Researcher: The target is the molybdopterin synthase sulfur carrier subunit from Thermoplasmata, with this sequence: MKVKLRFYSAHREIVGTREMEIEIEEKATIKDVMRKLIERYPGLRELENSTLYSLNHKYAKGDEELKDGDELAIFPPVEGG

The binder is a nanobody, which starts as: EVQLVESGGGLVQPGGSLRLSCAASGRISSVYQMGWYRQAPGKGRELVAGINAVGEPIGYADSVKGRFTISRDNAKNTLYLQMNSLRPEDTAVYYCAFLILEEEDDDFEPKNYWGQGTLVTVSS

In silico complex, binder last:
């Protein structure tokens, strides 16, 4: 199944594009996708624990299962600290 | 436009308590994260406490753990910081911040909004 990814700020800088479409396995979660991205883009590893997700324009924790045609936004937290 | 207004700061004795509030107004779409930050004189701004969109605290600075509690009122888009057992080292301007995902040109953009700050002074 296919999902659309969007990247912002530090995540966009590391990945080198603001969006991409990826093919994923059935029942893959948001965190499964992030793990796959870290394999491709190791710089994302240090951002993993602070990364925020928006699944189809709604807050997501990262354990949600993805569906065909989903849009996932991936971005950093409030700056500071 | 979103505006954040902090309140509840003031002068308090060591060991005392204060409750800070942060009221959000304007057109508020999806809020993804909220937090309290503080800046002491001559120091950089530091994260004090954060909370996610579903009301779960996501972290506290080590210096405030066990003394401060972050919370929010989901219905009012209001953020709180309960500060107990205050110490002189807690003296700072306290700021709230909201991370909001706003619709812009058929896309969404994460935006950080900050309040103007409320002064907390802990002194005998």
């Amino acid at each position: 199944m296919k999902v659309k990814l969007r990247f912002y700020s530090a995540h966009r800088e590391i990945v080198g594009t603001r969006e991409m479409e990826i093919e994923i396995e059935e029942k893959a979660t948001i965190k499964d996708v992030m793990r796959k991205l870290i394999e491709r883009y190791p710089g994302l590893r240090e951002l993993e624990n602070s990364t925020l997700y928006s699944l189809n324009h709604k807050y997501a924790k990262g354990d949600e299962e993805l569906k065909d045609g989903d849009e996932l936004a991936i971005f950093p937290p409030v700056e500071g600290g | 436009e979103v505006q954040l207004v902090e309140s509840g700061g003031g002068l308090v004795q060591p060991g005392g308590s204060l409750r800070l509030s942060c009221a959000a107004s304007g057109r508020i779409s999806s809020v993804y994260q909220m937090g309290w930050y503080r800046q002491a004189p001559g120091k950089g701004r530091e994260l004090v406490a954060g909370i996610n969109a579903v009301g779960e605290p996501i972290g506290y600075a080590d210096s405030v753990k066990g003394r401060f509690t972050i919370s929010r009122d989901n219905a009012k888009n209001t953020l709180y910081l309960q500060m107990n057992s205050l110490r002189p080292e807690d003296t700072a301007v306290y700021y709230c911040a909201f991370l909001i995902l706003e619709e812009e040109d058929d896309d969404f953009e994460p935006k950080n909004y900050w309040g103007q700050g409320t002064l907390v002074t802990v002194s005998s």

Where does it sit?

Modeller: It covers strands bearing the target's Tyr8, Leu52, Ser54 and Phe75, a loop with His57 and Tyr59, and the tail around Val78. Numbering is sequential along each chain, not an antibody scheme. The structures and outcomes here all come from computation, and none from an assay.

Researcher: Call the best design so far the parent sequence, with each variant built on it. What do S30G, Y32K and F98N do?

Modeller: Predicted affinity is far lower, and the variant cannot be placed reliably. In the parent sequence, CDR1's Tyr32 hydrogen-bonds to target Ser54 and the His57 backbone, and lies against Lys58, Tyr59 and Phe75. Binder Ser30 and Phe98 only graze the target. Trading that tyrosine for a positive charge beside target Lys58 is a plausible cause, though it is not isolated.

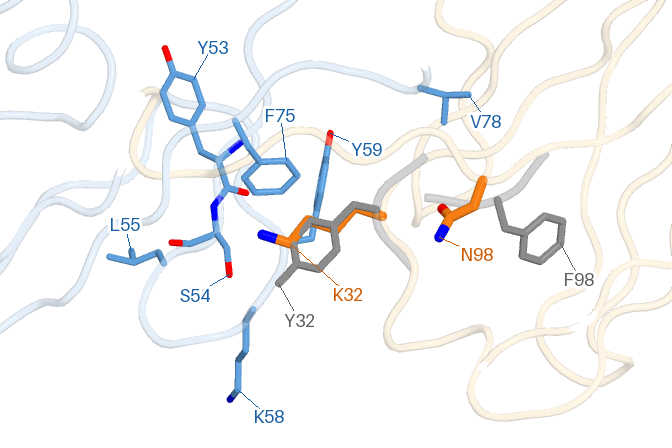
Y32K and F98N are overlaid on the earlier pose near target Tyr59 and Val78, with old side chains gray, new ones orange and target residues blue. In every panel, a dashed line is a polar contact in that particular model; the description keeps to bonds found in a majority of the models.

Researcher: What about Y32T, N52F, L99I and N112R?

Modeller: Computed binding goes down sharply, again without a dependable pose. Threonine lacks the reach of binder Tyr32, isoleucine reshapes Leu99 where it meets target Leu52, Phe75, Pro77 and Val78, and arginine brings charge to a position beside that valine. Binder Asn52 only brushes target Tyr59, but any of these mutations could contribute.

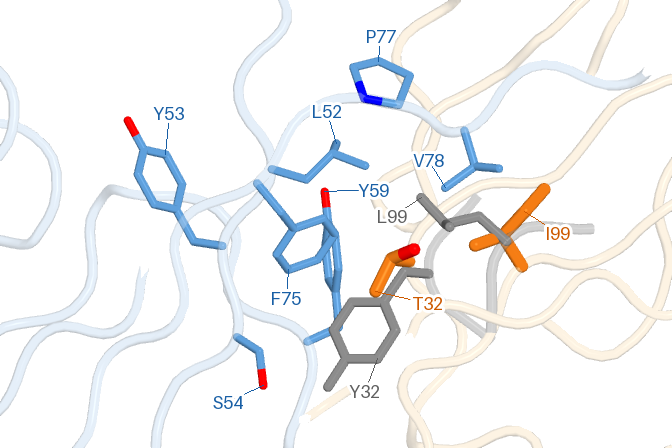
Y32T and L99I are shown with target Leu52, Tyr59, Phe75 and Val78.

Researcher: And P110E alone?

Modeller: It leaves predicted affinity much lower, with no trustworthy placement. Pro110 in CDR3 rests against target Tyr8 and Phe75. Glutamate probably suits that aromatic patch poorly, and it also removes proline's restraint on the loop.

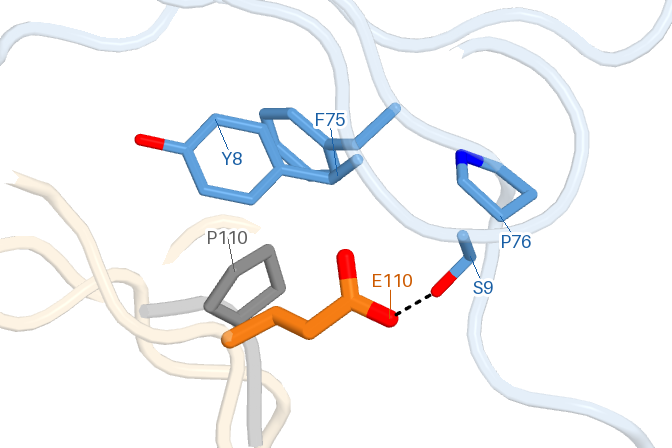
P110E appears beside target Tyr8 and Phe75.

Researcher: How do V54D, L101F and F108W fare?

Modeller: Computed binding goes up, and this becomes the parent sequence. In CDR2, Asp54 keeps valine's contact with target Tyr59 and adds a salt bridge to Lys61. Where binder Leu101 skims target Ser54 and Phe75, Phe101 presses against them and reaches Tyr8, His57 and Ala73. Binder Trp108 retains the backbone hydrogen bond to target Tyr8 and adds a hydrogen bond to His57. Each could help.

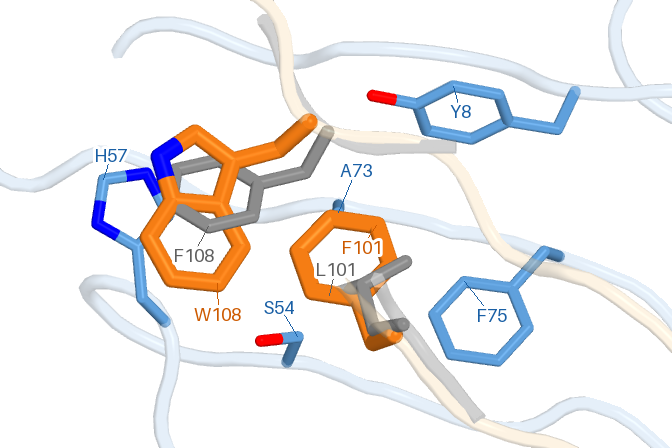
L101F and F108W are drawn among target Tyr8, His57 and Phe75.

Researcher: What happens with D54S, F101S and P110L?

Modeller: Predicted affinity is far lower, and no reliable complex emerges. Serine can supply neither binder Asp54's salt bridge nor Phe101's broad packing, while leucine replaces the proline beside target Tyr8 and Phe75. These effects cannot be separated here.

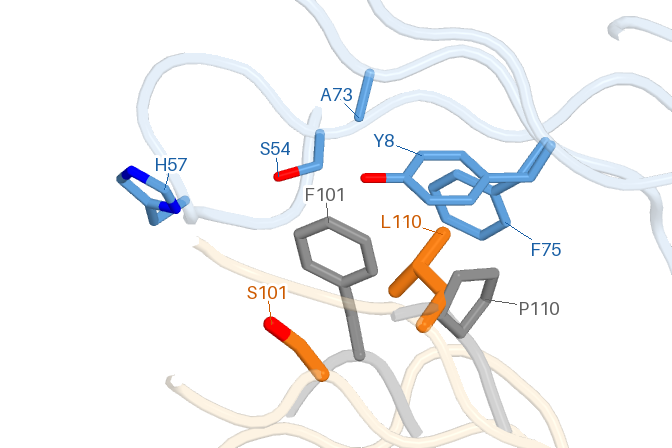
F101S and P110L are shown near target Tyr8, Ala73 and Phe75.

Researcher: What does the reversion W108F do?

Modeller: Computed binding goes down. Phenylalanine still leans on target His57 and keeps the backbone bond to Tyr8, but lacks tryptophan's ring NH and loses the hydrogen bond to His57. Binder Tyr32 also loses a bond to the target's Tyr59 backbone, and binder Asp107 its salt bridge to target Arg6. Tryptophan itself therefore helps, perhaps partly by positioning the loop.

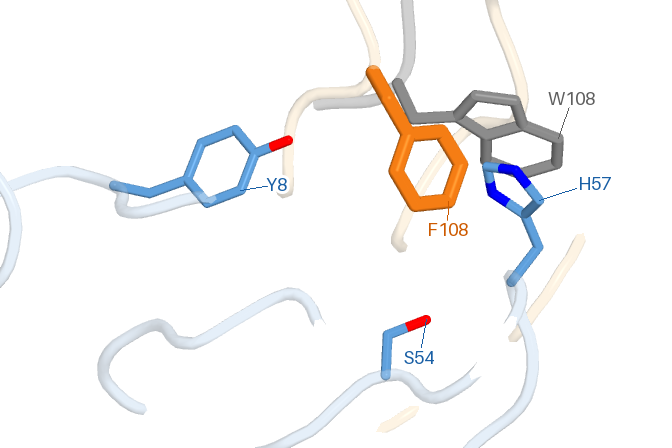
W108F is pictured with target Tyr8, Ser54 and His57.

Researcher: And Y32R, E56L and F101Q together?

Modeller: They make predicted affinity much lower, leaving the pose uncertain. Binder Tyr32 and Phe101 both contact target Phe75, and flexible polar replacements may undo that shared packing. Binder Glu56 by now hardly reaches target Lys61, so its loss seems a less likely cause.

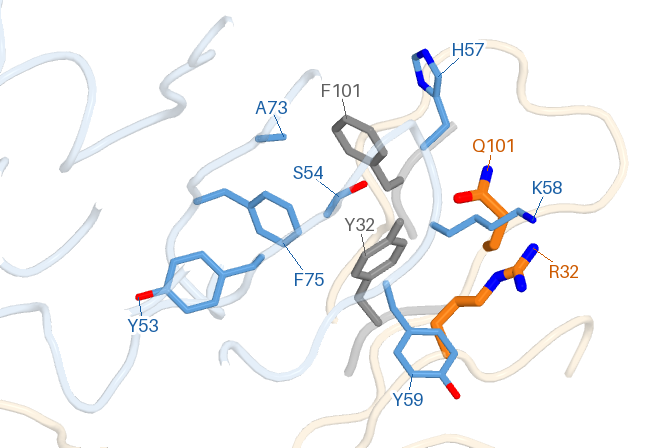
Y32R and F101Q appear with target Ser54, Tyr59 and Phe75.

Researcher: What about Y32F by itself?

Modeller: Predicted affinity is higher, so Phe32 joins the parent sequence. The ring stays against target Ser54, Lys58, Tyr59 and Phe75, while the hydrogen bonds to Ser54 and the Tyr59 backbone disappear. Those bonds may not repay the cost of taking a hydroxyl out of water.

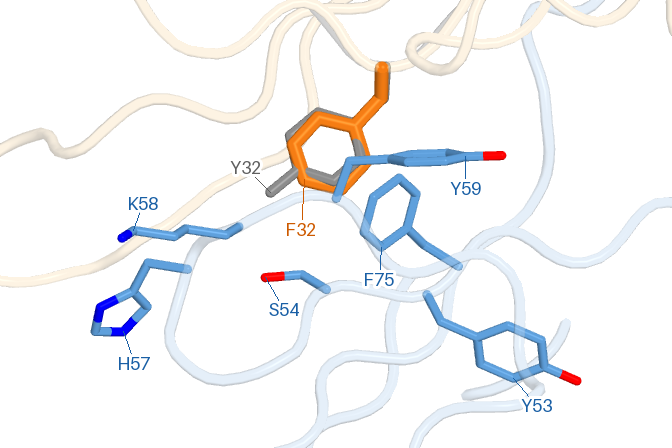
Y32F is shown among target Ser54, Lys58, Tyr59 and Phe75.

Researcher: How does a variant with S30P, A53P and D107N compare?

Modeller: Computed binding goes down steeply. Binder Asp107 forms salt bridges with target Arg6 and Arg18, whereas neutral asparagine holds no lasting contact. The prolines keep their predecessors' contacts but might strain the loops. Binder Asp54 also parts from target Tyr59, and framework Trp114 from target Glu79.

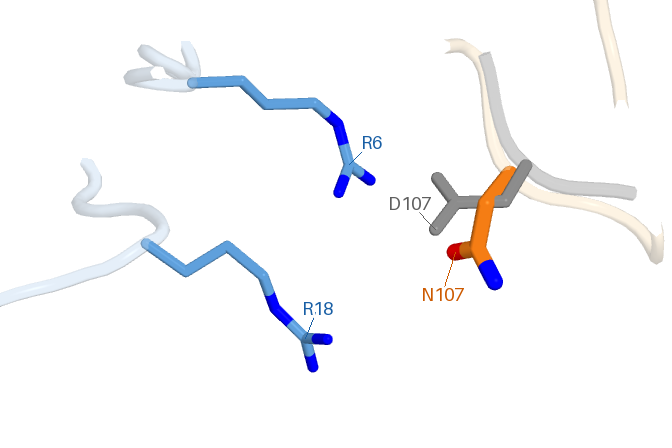
D107N is drawn with target Arg6 and Arg18.

Researcher: And S30A, A53S, F98L and D107W?

Modeller: Here too, predicted affinity is far lower. Binder Trp107 lies against target Arg6, Tyr8 and Arg18 but cannot form salt bridges, while the other mutated positions keep their contacts. Packing against target Leu52 and Glu79 is lost elsewhere. This variant and the previous one suggest that the negative charge matters, though neither isolates it.

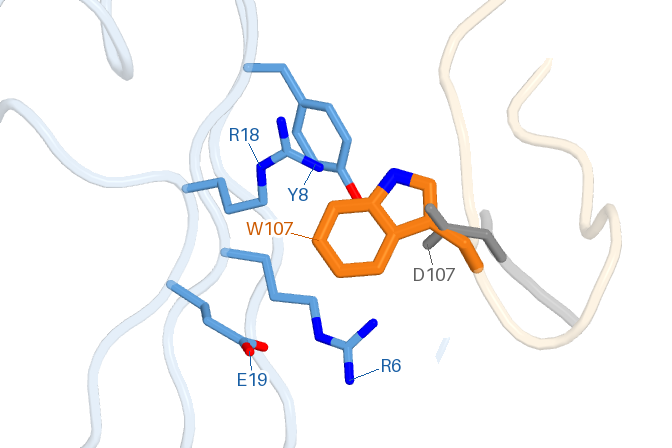
D107W appears beside target Arg6, Tyr8 and Arg18.

Researcher: What comes of F32Q, D54L, I58T and F101Y?

Modeller: Computed binding is about unchanged, so the parent sequence stays. Binder Gln32 keeps target Tyr59 and Phe75 but loses Ser54 and Lys58. Binder Tyr101 preserves the ring's packing and hydrogen-bonds to target Tyr8, and binder Ser30 gains a bond to the target's Tyr59 backbone. In CDR2, Leu54 still meets that tyrosine and Thr58 makes no persistent contact. Gains may be offsetting losses.

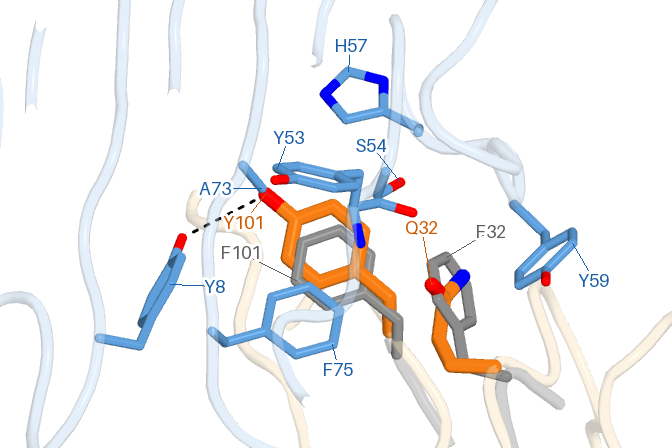
F101Y and F32Q are shown with target Tyr8, Tyr59 and Phe75.

Researcher: What does P110L do alone?

Modeller: Predicted affinity ends up much lower. Leucine still touches target Tyr8 and Phe75, but binder Leu99, Phe101 and Glu109 lose contact with target Leu52, Phe75 and Tyr8, respectively. Since both charged and hydrophobic replacements do poorly, proline probably holds CDR3 in a shape its neighbours need.

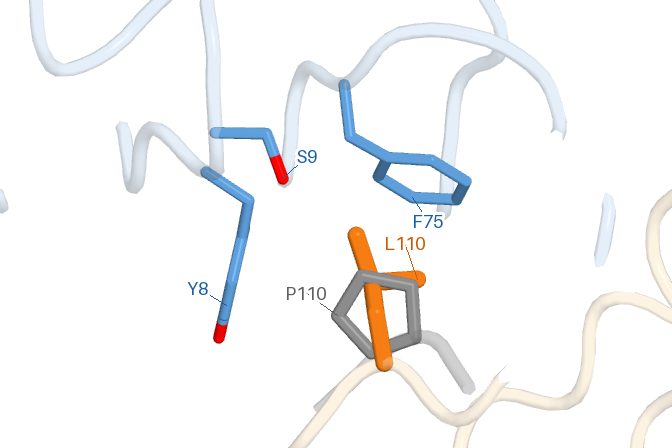
P110L is pictured near target Tyr8, Ser9 and Phe75.

Researcher: How about S29G, S30N, D106G and N112A?

Modeller: Computed binding goes up, and all four are carried forward. Binder Asn30 hydrogen-bonds to the backbone of target His57, a residue that serine only grazes. Binder Ala112 keeps asparagine's contact with target Val78, using a small nonpolar group, and neither glycine engages the target. Binder Phe32 gains target Tyr53, while Leu99 and Trp114 let go of target Leu52 and Glu79. No single mutation can take the credit.

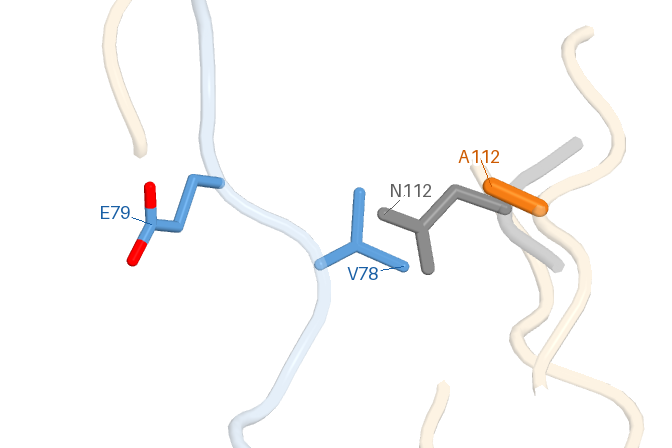
N112A is drawn beside target Val78 and Glu79.

Researcher: And E104I?

Modeller: Predicted affinity stays roughly level, and the mutation is not kept. Neither side chain consistently meets the target from this CDR3 position, which may explain the tolerance for such different chemistry.

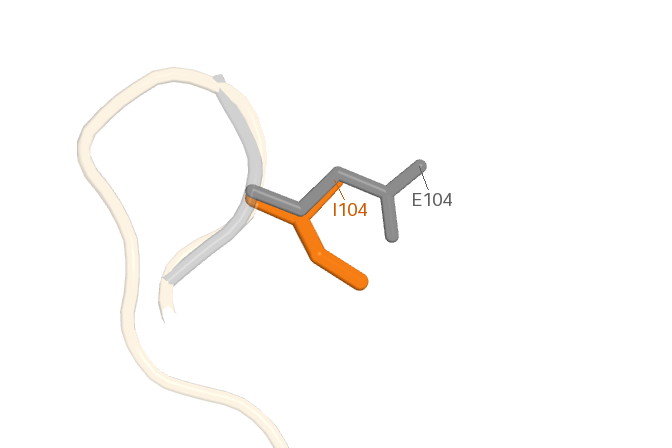
E104I is shown with no target residue close enough to draw.

Researcher: What is the effect of A97Q?

Modeller: Computed binding goes down a long way. Binder Ala97 scarcely reaches target Val78, whereas glutamine hydrogen-bonds to its backbone. However, binder Gln33 and Tyr37 lose their own bonds to that backbone, and Gln33 comes off target Pro77. The longer side chain seems to disrupt the existing hold on the tail.

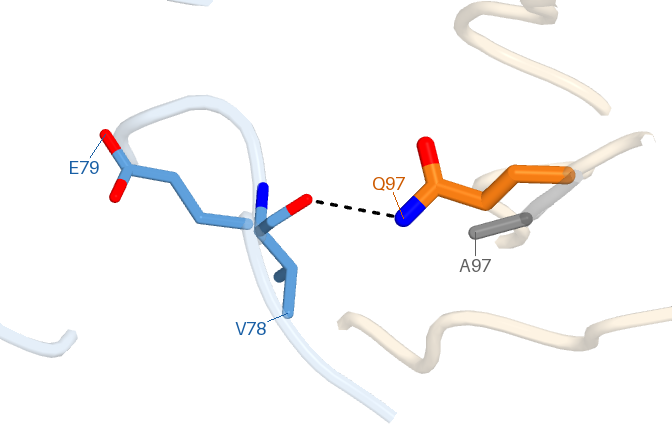
A97Q appears with target Val78 and Glu79.

Researcher: What about I28V, V31I and E109Q?

Modeller: Predicted affinity is higher, and the parent sequence takes all three. Binder positions 28 and 31 have no regular target contact before or after, and Gln109 only brushes target Tyr8, as glutamate does. Binder Trp108 even loses its hydrogen bond to target His57. The contacts do not explain this gain.

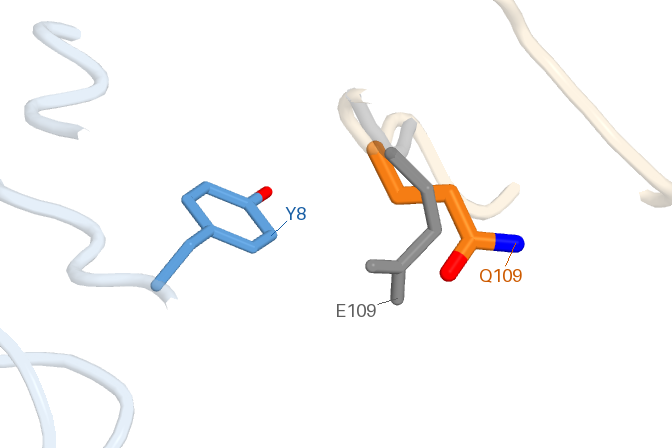
E109Q is shown beside target Tyr8.

Researcher: Which design is best overall?

Modeller: That last variant, with a confidently modelled interface and far higher predicted affinity than the start. It carries I28V, S29G, S30N, V31I, Y32F, V54D, L101F, D106G, F108W, E109Q and N112A, giving: EVQLVESGGGLVQPGGSLRLSCAASGRVGNIFQMGWYRQAPGKGRELVAGINADGEPIGYADSVKGRFTISRDNAKNTLYLQMNSLRPEDTAVYYCAFLIFEEEDGDWQPKAYWGQGTLVTVSS

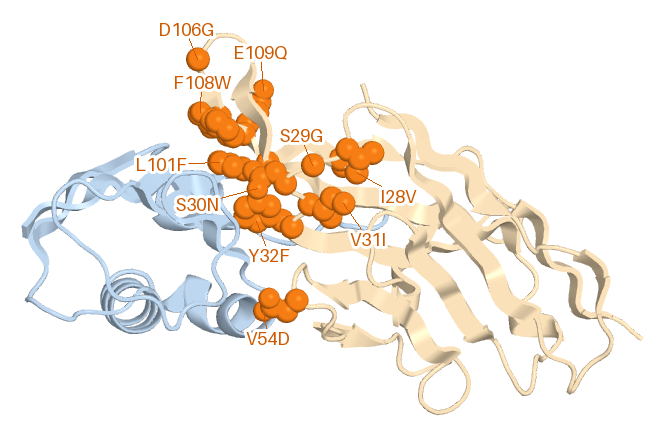
The final complex has the target in pale blue, the binder in pale orange and side chains that differ from the start as orange spheres.

Researcher: So what does this target want from a binder?

Modeller: The predictions favor aromatic packing around target Ser54, His57 and Phe75. On the binder, that means phenylalanine over tyrosine at 32, a ring at 101 and tryptophan over phenylalanine at 108, although glutamine at 32 is tolerated in one combination. Binder Pro110 belongs against target Tyr8 and Phe75, with Asn30 bonding to the target's His57 backbone and CDR2's Asn52 and Ala53 meeting target Tyr59. At the tail, target Val78 takes backbone hydrogen bonds from binder Gln33 and Tyr37, and nonpolar contact from Leu99, Ala112 and Trp114.

The predictions argue against replacing binder Pro110 or crowding the tail with glutamine at 97. More tentatively, because the mutations come in groups, they disfavor positive charge at 32, serine or glutamine at 101, and removing Asp107, even though its salt bridges are not among the final design's contacts.